# Mutations in a minibinder against prefoldin subunit beta

The target was prefoldin subunit beta from Archaea.

Target sequence: MLPNSLLKQPVGAIRISEEASAEEIQSLARELQILRSQIQTISSQNSEYGITVEALSNQDPERPVYRSLGNILLEVDDRQSLESELKDAQDALKEHLSRLVEREESIRKRYEEMVESYERA

Starting binder sequence: MTFEEMLEHIQIGMEVVKERYGVESDDDLTVEVFSFSPTLGMVTFEVYDKDGNSFFFIFFDPQ

A model of the two together, with the target as the first chain:
């Protein structure tokens, strides 16, 4: 078996390289769309946490607050602890959002560079 | 969490208020929704009876 004589042709190698470049550009474009959609979703979720924390902080201390724990509904006896739990979850979400934004920025720069190179070639 | 599961959580809160304050019908309750997010798994709302008695609820099942 002589795979080098069957697999290596200059024209085939050039075509594979061009197809891989075009394919990567399309892949980056799809990834950017997904990232931007995720960023919008995570931003909306961050807003929902903010609304919930505000609503909880404004509750009359004499009125009951209930929370879920698995499939069980429990009356909250320490609202400060619940507020801290929600803020901690929100902070984790903000960290996730920050990483997505950094990744989107990185992918966008790579995409723009590859498109520029492809168009000038 | 599905939309129907979120509505079931609101119904659970309504049942708590009905039991606690002797309310007979859902029509005698008012629900104020603050957060309704299937993607976050969060429903936050308050249920009032006609006399202004109320409970605040946070259903939170992060994904």

All structures and outcomes described here were computed, and none was measured in an experiment.

## Variant 1: L40I

Binder L40 sat in a loop and rested against Q45 and Y49 on a target helix. With isoleucine in its place, the variant ranked lower than the starting design, which remained the running best.

I40 touched the same two residues, and binder M42 gained a contact with target E48, so the contacts did not explain the drop. Isoleucine branches closer to the backbone than leucine and may have fitted the loop less comfortably.

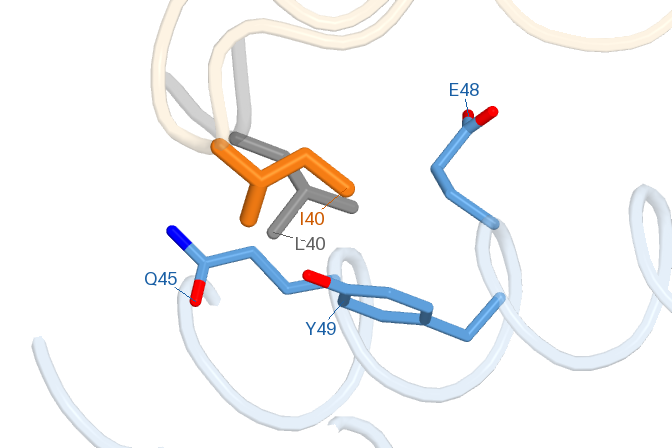
L40I beside target Q45, E48 and Y49, with the old side chain in gray, the new one in orange and target residues in blue. The close-ups each come from a single predicted structure, whose polar contacts are dashed; the discussion ignores those that don't recur across predictions.

## Variant 2: F57Y

F57, on the binder's third strand, lay against target Y66 and L73. Adding a hydroxyl through F57Y was predicted to be deleterious, and phenylalanine stayed.

Tyrosine kept both contacts, but the backbone hydrogen bond from binder F60 to target S68 disappeared. Accommodating the hydroxyl may have disturbed the pairing of binder and target strands.

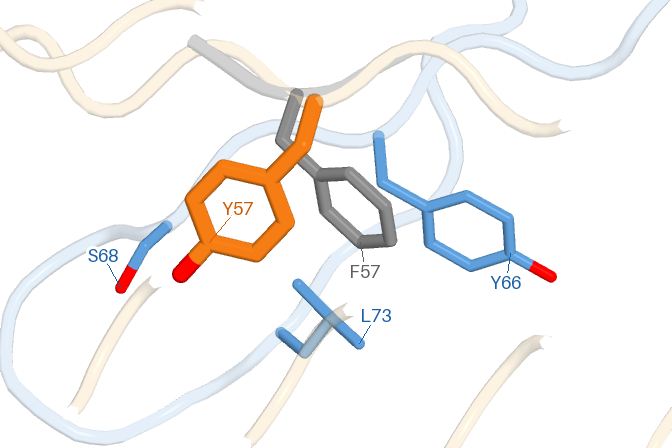
F57Y with target Y66, S68 and L73.

## Variant 3: L40E

L40E put a negative charge where the binder's leucine met target Q45 and Y49. The variant ranked far below the running best.

E40 touched Y49 and hydrogen-bonded to it, but lost Q45. Nearby, binder S35 switched its hydrogen bond from target E48 to T52, while binder F36 and M42 picked up contacts with E48. The cost of partly burying a carboxylate near that acidic target residue probably outweighed the new interactions.

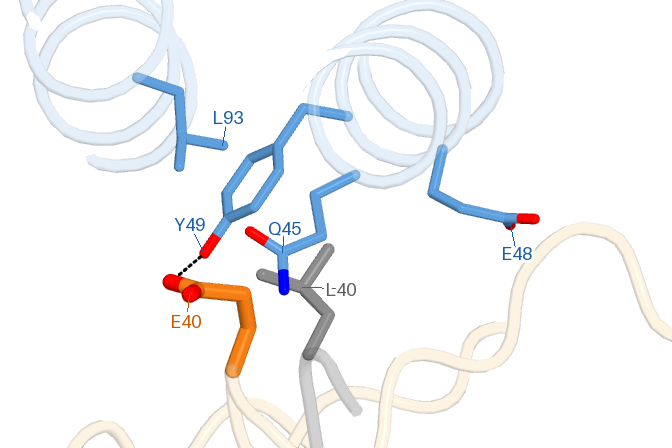
L40E with target Q45, E48, Y49 and L93.

## Variant 4: F56L

On the third strand, binder F56 nestled among target A55, L56, Q59 and V65, while its backbone hydrogen-bonded to the backbone of target P64 and Y66. Replacing it with leucine was predicted to stabilize the complex, and this variant became the running best.

Leucine preserved all those interactions. Elsewhere, binder V16 reached target Y66 as binder F55 left it, and binder S35 met target I51 and moved its hydrogen bond from E48 to T52. A smaller hydrophobic side chain may have let the binder settle more comfortably between the target's helix and strand.

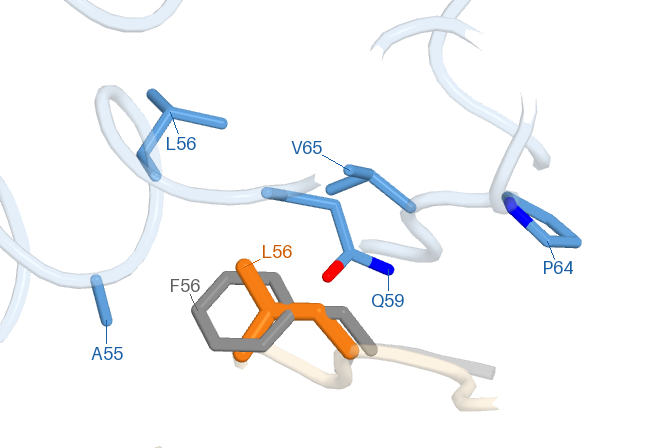
F56L among target A55, L56, Q59, P64 and V65.

## Variant 5: F60G

F60G removed a third-strand ring that touched target Y49 and L86, at a position whose backbone hydrogen-bonded to target S68. The mutation was predicted to be neutral and was not carried forward.

Glycine kept the backbone bond. Binder P62 now touched target Y49, and binder I58 and F59 reached target L56 and R67, respectively, although some other packing was lost. These adjustments may have compensated for the missing ring.

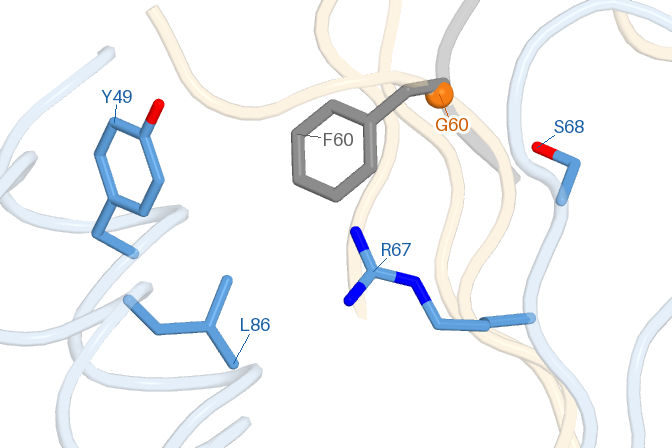
F60G with target Y49, R67, S68 and L86.

## Variant 6: G52E

Binder G52, on the third strand, only grazed target R63. Glutamate here left the ranking essentially unchanged, so glycine was retained.

E52 hydrogen-bonded to R63 through its backbone, and the backbone of binder S54 bonded to target Q59. The carboxylate formed no salt bridge, which may be why the added charge mattered little.

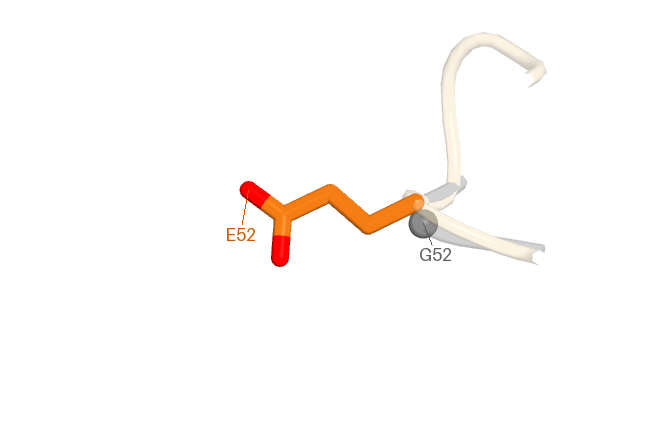
G52E, with no target residue near enough to be drawn.

## Variant 7: V16G

From the binder's first helix, V16 leaned on target Y66 and L73. Cutting it back to glycine was predicted to destabilize the complex, and valine stayed.

G16 lost Y66 and scarcely reached L73. Binder R20 came against Y66, while binder S35 lost its packing on the target helix. The likely cost was reduced hydrophobic cover over the target's strands, perhaps compounded by glycine's low helix propensity.

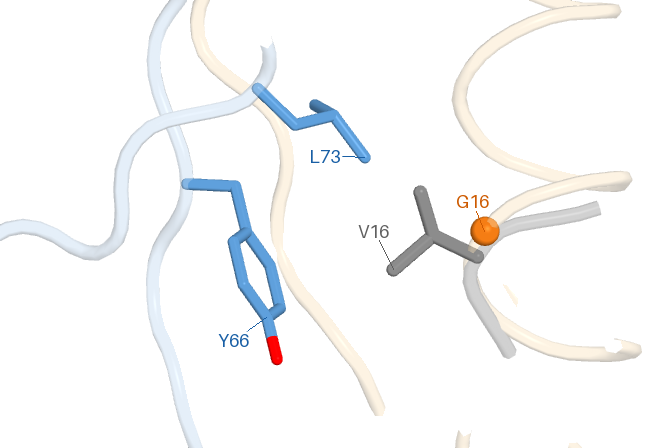
V16G with target Y66 and L73.

## Variant 8: S35D

S35, on the binder's first strand, touched target E48 and I51 and hydrogen-bonded to target T52. The aspartate variant ranked about level with the running best and was not adopted.

D35 kept the packing, lost the bond to T52 and brought its negative charge close to E48. A new hydrogen bond from binder S37 to target E48 may have helped offset these apparent costs.

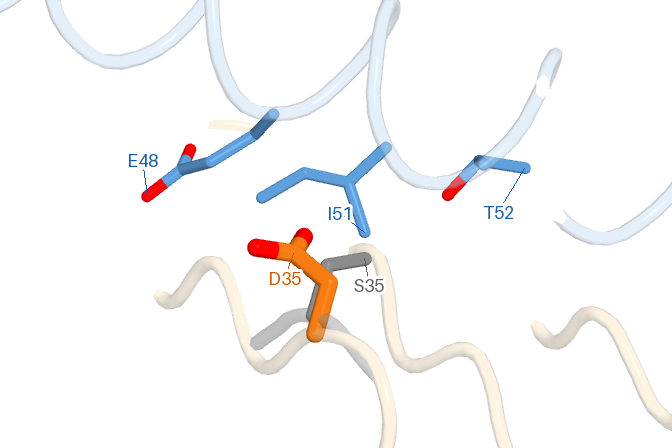
S35D with target E48, I51 and T52.

## Variant 9: I58E

Binder I58 touched target T52, and its backbone paired the third strand with target Y66 and S68. Mutation to glutamate was predicted to be strongly deleterious, leaving the running best unchanged.

The variant could not be placed reliably on the target, so its contacts were unknown. Plausibly, a charge could not be accommodated in this sheltered spot beside the paired strands.

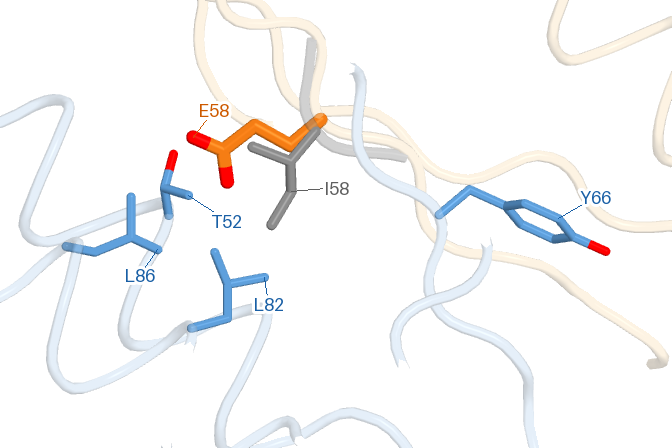
I58E overlaid on the earlier design's pose, with target T52, Y66, L82 and L86.

## Variant 10: T44I

T44, on the binder's second strand, both packed against target T52 and hydrogen-bonded to it. With isoleucine there, the design ranked far lower and was set aside.

Its binding arrangement was too uncertain to interpret. Isoleucine keeps threonine's branching but replaces the hydroxyl with an ethyl group, so the lost hydrogen bond, the extra bulk or both could have been responsible.

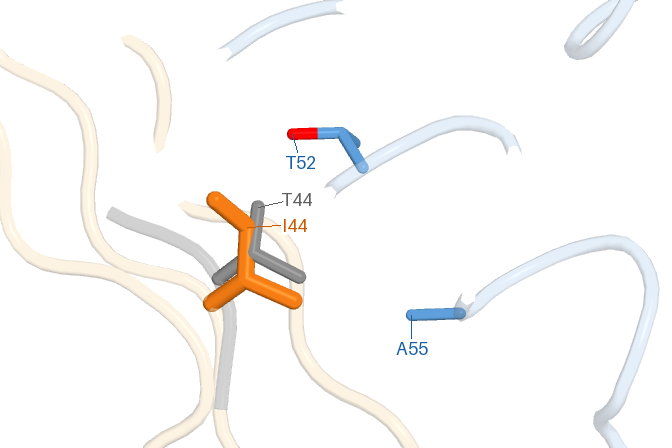
T44I with target T52 and A55.

## Variant 11: L40D

L40D placed a short acidic side chain at the binder loop position that touched target Q45 and Y49. It was predicted to destabilize the complex and was not kept.

D40 held on to Y49 but lost Q45, against which binder T39 now packed. As with glutamate, a carboxylate seemed a poor substitute for leucine's nonpolar surface, although the penalty was less severe here.

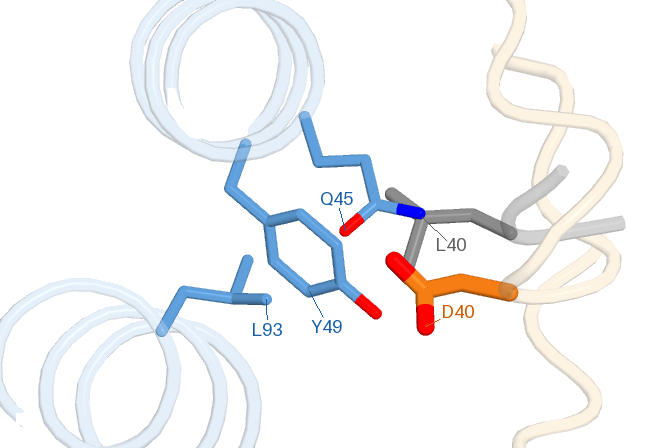
L40D with target Q45, Y49 and L93.

## Variant 12: F60K

The ring of binder F60 lay against target Y49 and L86, and its backbone bonded to target S68. Substituting lysine was predicted to be beneficial, and F60K joined F56L in the running best.

K60 retained only the backbone bond. Binder S54 gained a backbone hydrogen bond to target Q59, and binder M42 lost contact with target E48. These contacts did not clearly explain the gain, and since glycine had been neutral, removing the ring seemed insufficient. Lysine may have suited a partly exposed strand position, or the target's overall negative charge.

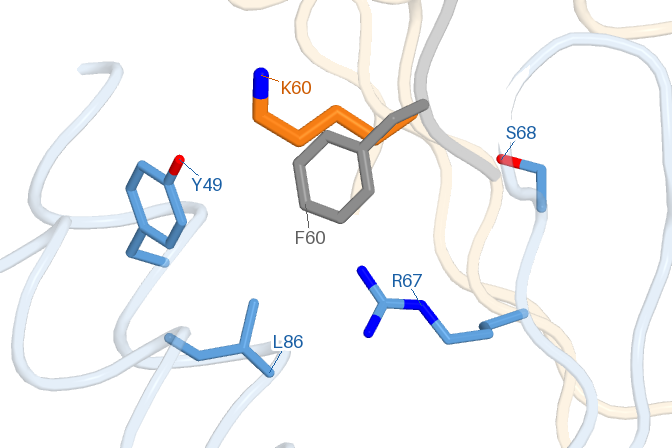
F60K with target Y49, R67, S68 and L86.

## Variant 13: F55A

In the running best, F55 on the binder's third strand touched only target P64. Trimming it to alanine gave a variant that ranked higher and became the new running best.

Binder A55 contacted both target P64 and Y66. Binder R20 also reached P64, and binder E46 and S54 hydrogen-bonded to target Q59 and R63, respectively. Losses included a hydrogen bond between binder Y21 and target Y66. Removing the bulky ring probably let neighboring residues approach the target more favorably.

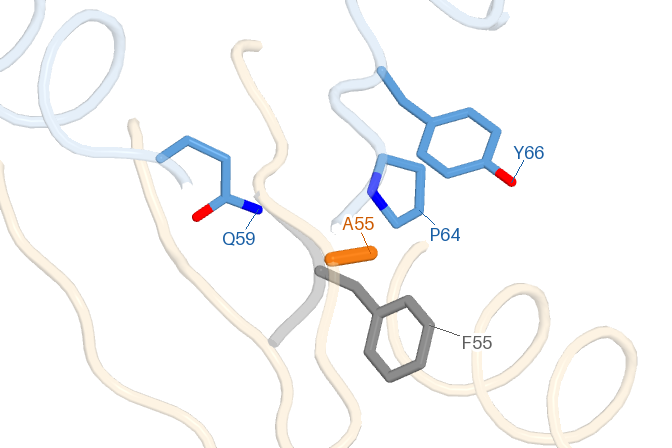
F55A with target Q59, P64 and Y66.

## Variant 14: E46R

E46R reversed the charge of a residue on the binder's second strand that hydrogen-bonded to target Q59. The predicted effect was neutral, and glutamate remained.

Arginine also bonded to Q59 and added a bond to the backbone of target A55. Meanwhile, target R63 exchanged its hydrogen bonds with binder G52 and S54 for one with binder N53. Either charge appeared acceptable, perhaps because the uncharged amide of Q59 can both donate and accept hydrogen bonds.

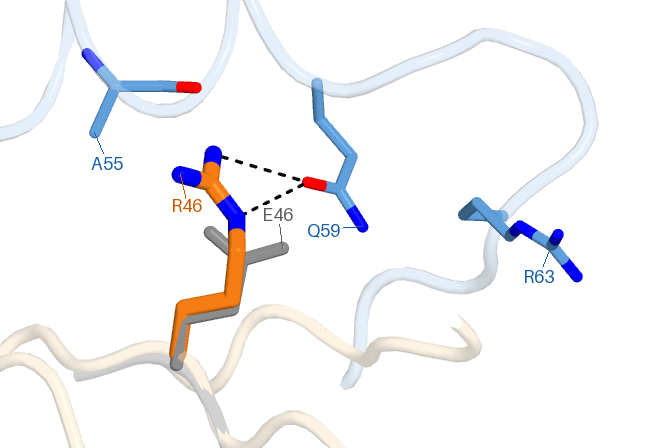
E46R with target A55, Q59 and R63.

## Variant 15: A55S

Binder A55 sat against target P64 and Y66. Changing it to serine made no appreciable difference to the ranking, so alanine stayed.

Serine made the same contacts. Together with F55A, this suggested that small size mattered more here than strictly nonpolar character.

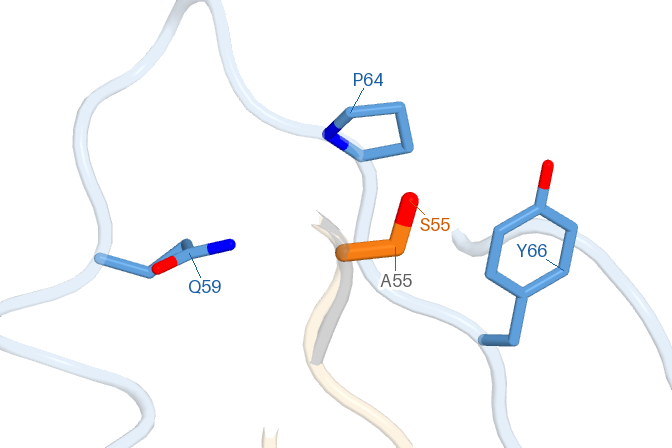
A55S with target Q59, P64 and Y66.

## Variant 16: T39S

In the binder's loop, T39 touched target T41 and hydrogen-bonded to target Q45. T39S was predicted to be neutral and was not carried forward.

Serine lost the T41 contact but preserved the bond to Q45. Threonine's methyl group therefore seemed to contribute little.

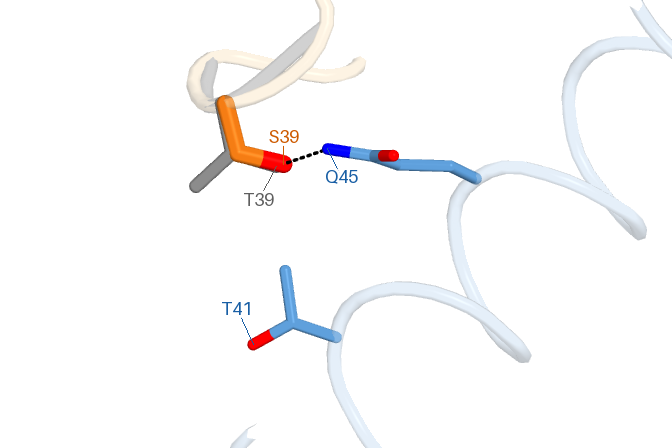
T39S with target T41 and Q45.

## Variant 17: M42N

M42 extended from the binder's second strand to target Y49. Asparagine in its place was predicted to destabilize the complex greatly, and methionine was retained.

N42 made only a glancing contact with Y49, and binder S35 lost its interactions with target E48, I51 and T52. The shorter, polar side chain probably could not cover the tyrosine ring, loosening this side of the interface.

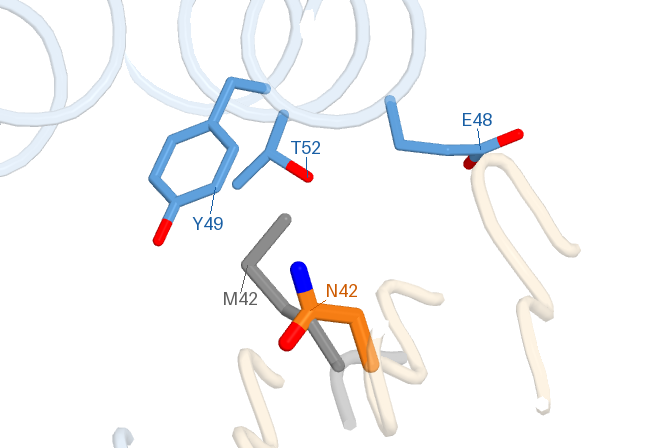
M42N with target E48, Y49 and T52.

## Variant 18: L40D

L40D was tried again, now in a binder that also carried F60K and F55A, where L40 still touched target Q45 and Y49. The variant ranked lower than the running best.

This time aspartate kept both contacts and added a hydrogen bond to Y49, so the contacts alone did not account for the result. Stripping water from the carboxylate may have cost more than the bond returned. Across isoleucine, glutamate and aspartate, the position appeared to favor both leucine's shape and its hydrophobicity.

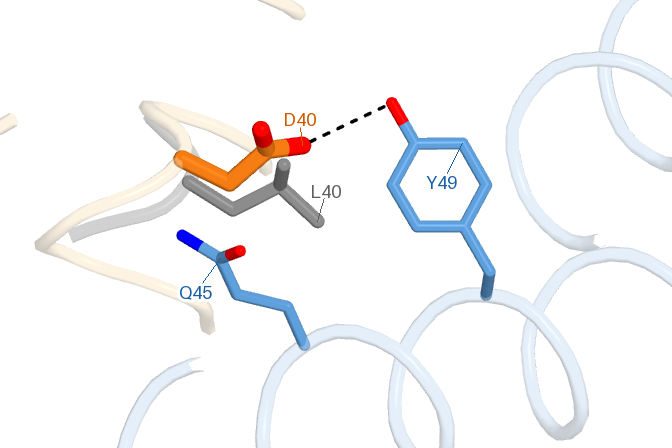
L40D with target Q45 and Y49.

## The overall best: F55A, F56L and F60K

Variant 13, which combined these three mutations, was the best design. It ranked far higher than the start, and its interface was predicted with confidence.

Final binder sequence: MTFEEMLEHIQIGMEVVKERYGVESDDDLTVEVFSFSPTLGMVTFEVYDKDGNSALFIFKDPQ

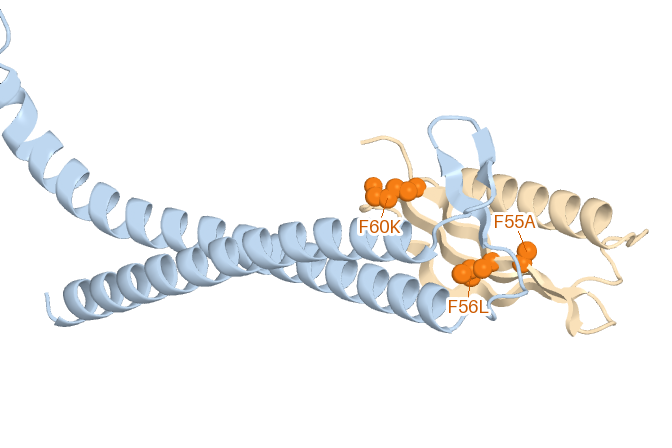
The whole final complex, with the target in pale blue, the binder in pale orange and the side chains changed by F55A, F56L and F60K as orange spheres.

## What the predictions favored against this target

The predictions favored a binder whose third strand paired with target P64, Y66 and S68 through the backbone of binder positions 56, 58 and 60. Along that strand, they preferred a small residue at 55, leucine over phenylalanine at 56, phenylalanine over tyrosine at 57 and hydrophobic isoleucine at 58. Position 60 needed no ring and did best with lysine. Binder V16 added useful nonpolar cover over target Y66.

Against the target helix, the favored binder residues were leucine at 40 and methionine at 42, both on target Y49, and threonine at 44, hydrogen-bonded to target T52. Binder positions 35, 39, 46 and 52 tolerated the polar substitutions tried.

The binder changes most strongly disfavored were glutamate at 40 or 58, asparagine at 42 and isoleucine at 44. Aspartate or isoleucine at 40, glycine at 16 and tyrosine at 57 were also changes to avoid. Overall, the predictions rewarded well-fitted nonpolar packing around the paired strands more than extra bulk or additional hydrogen bonds.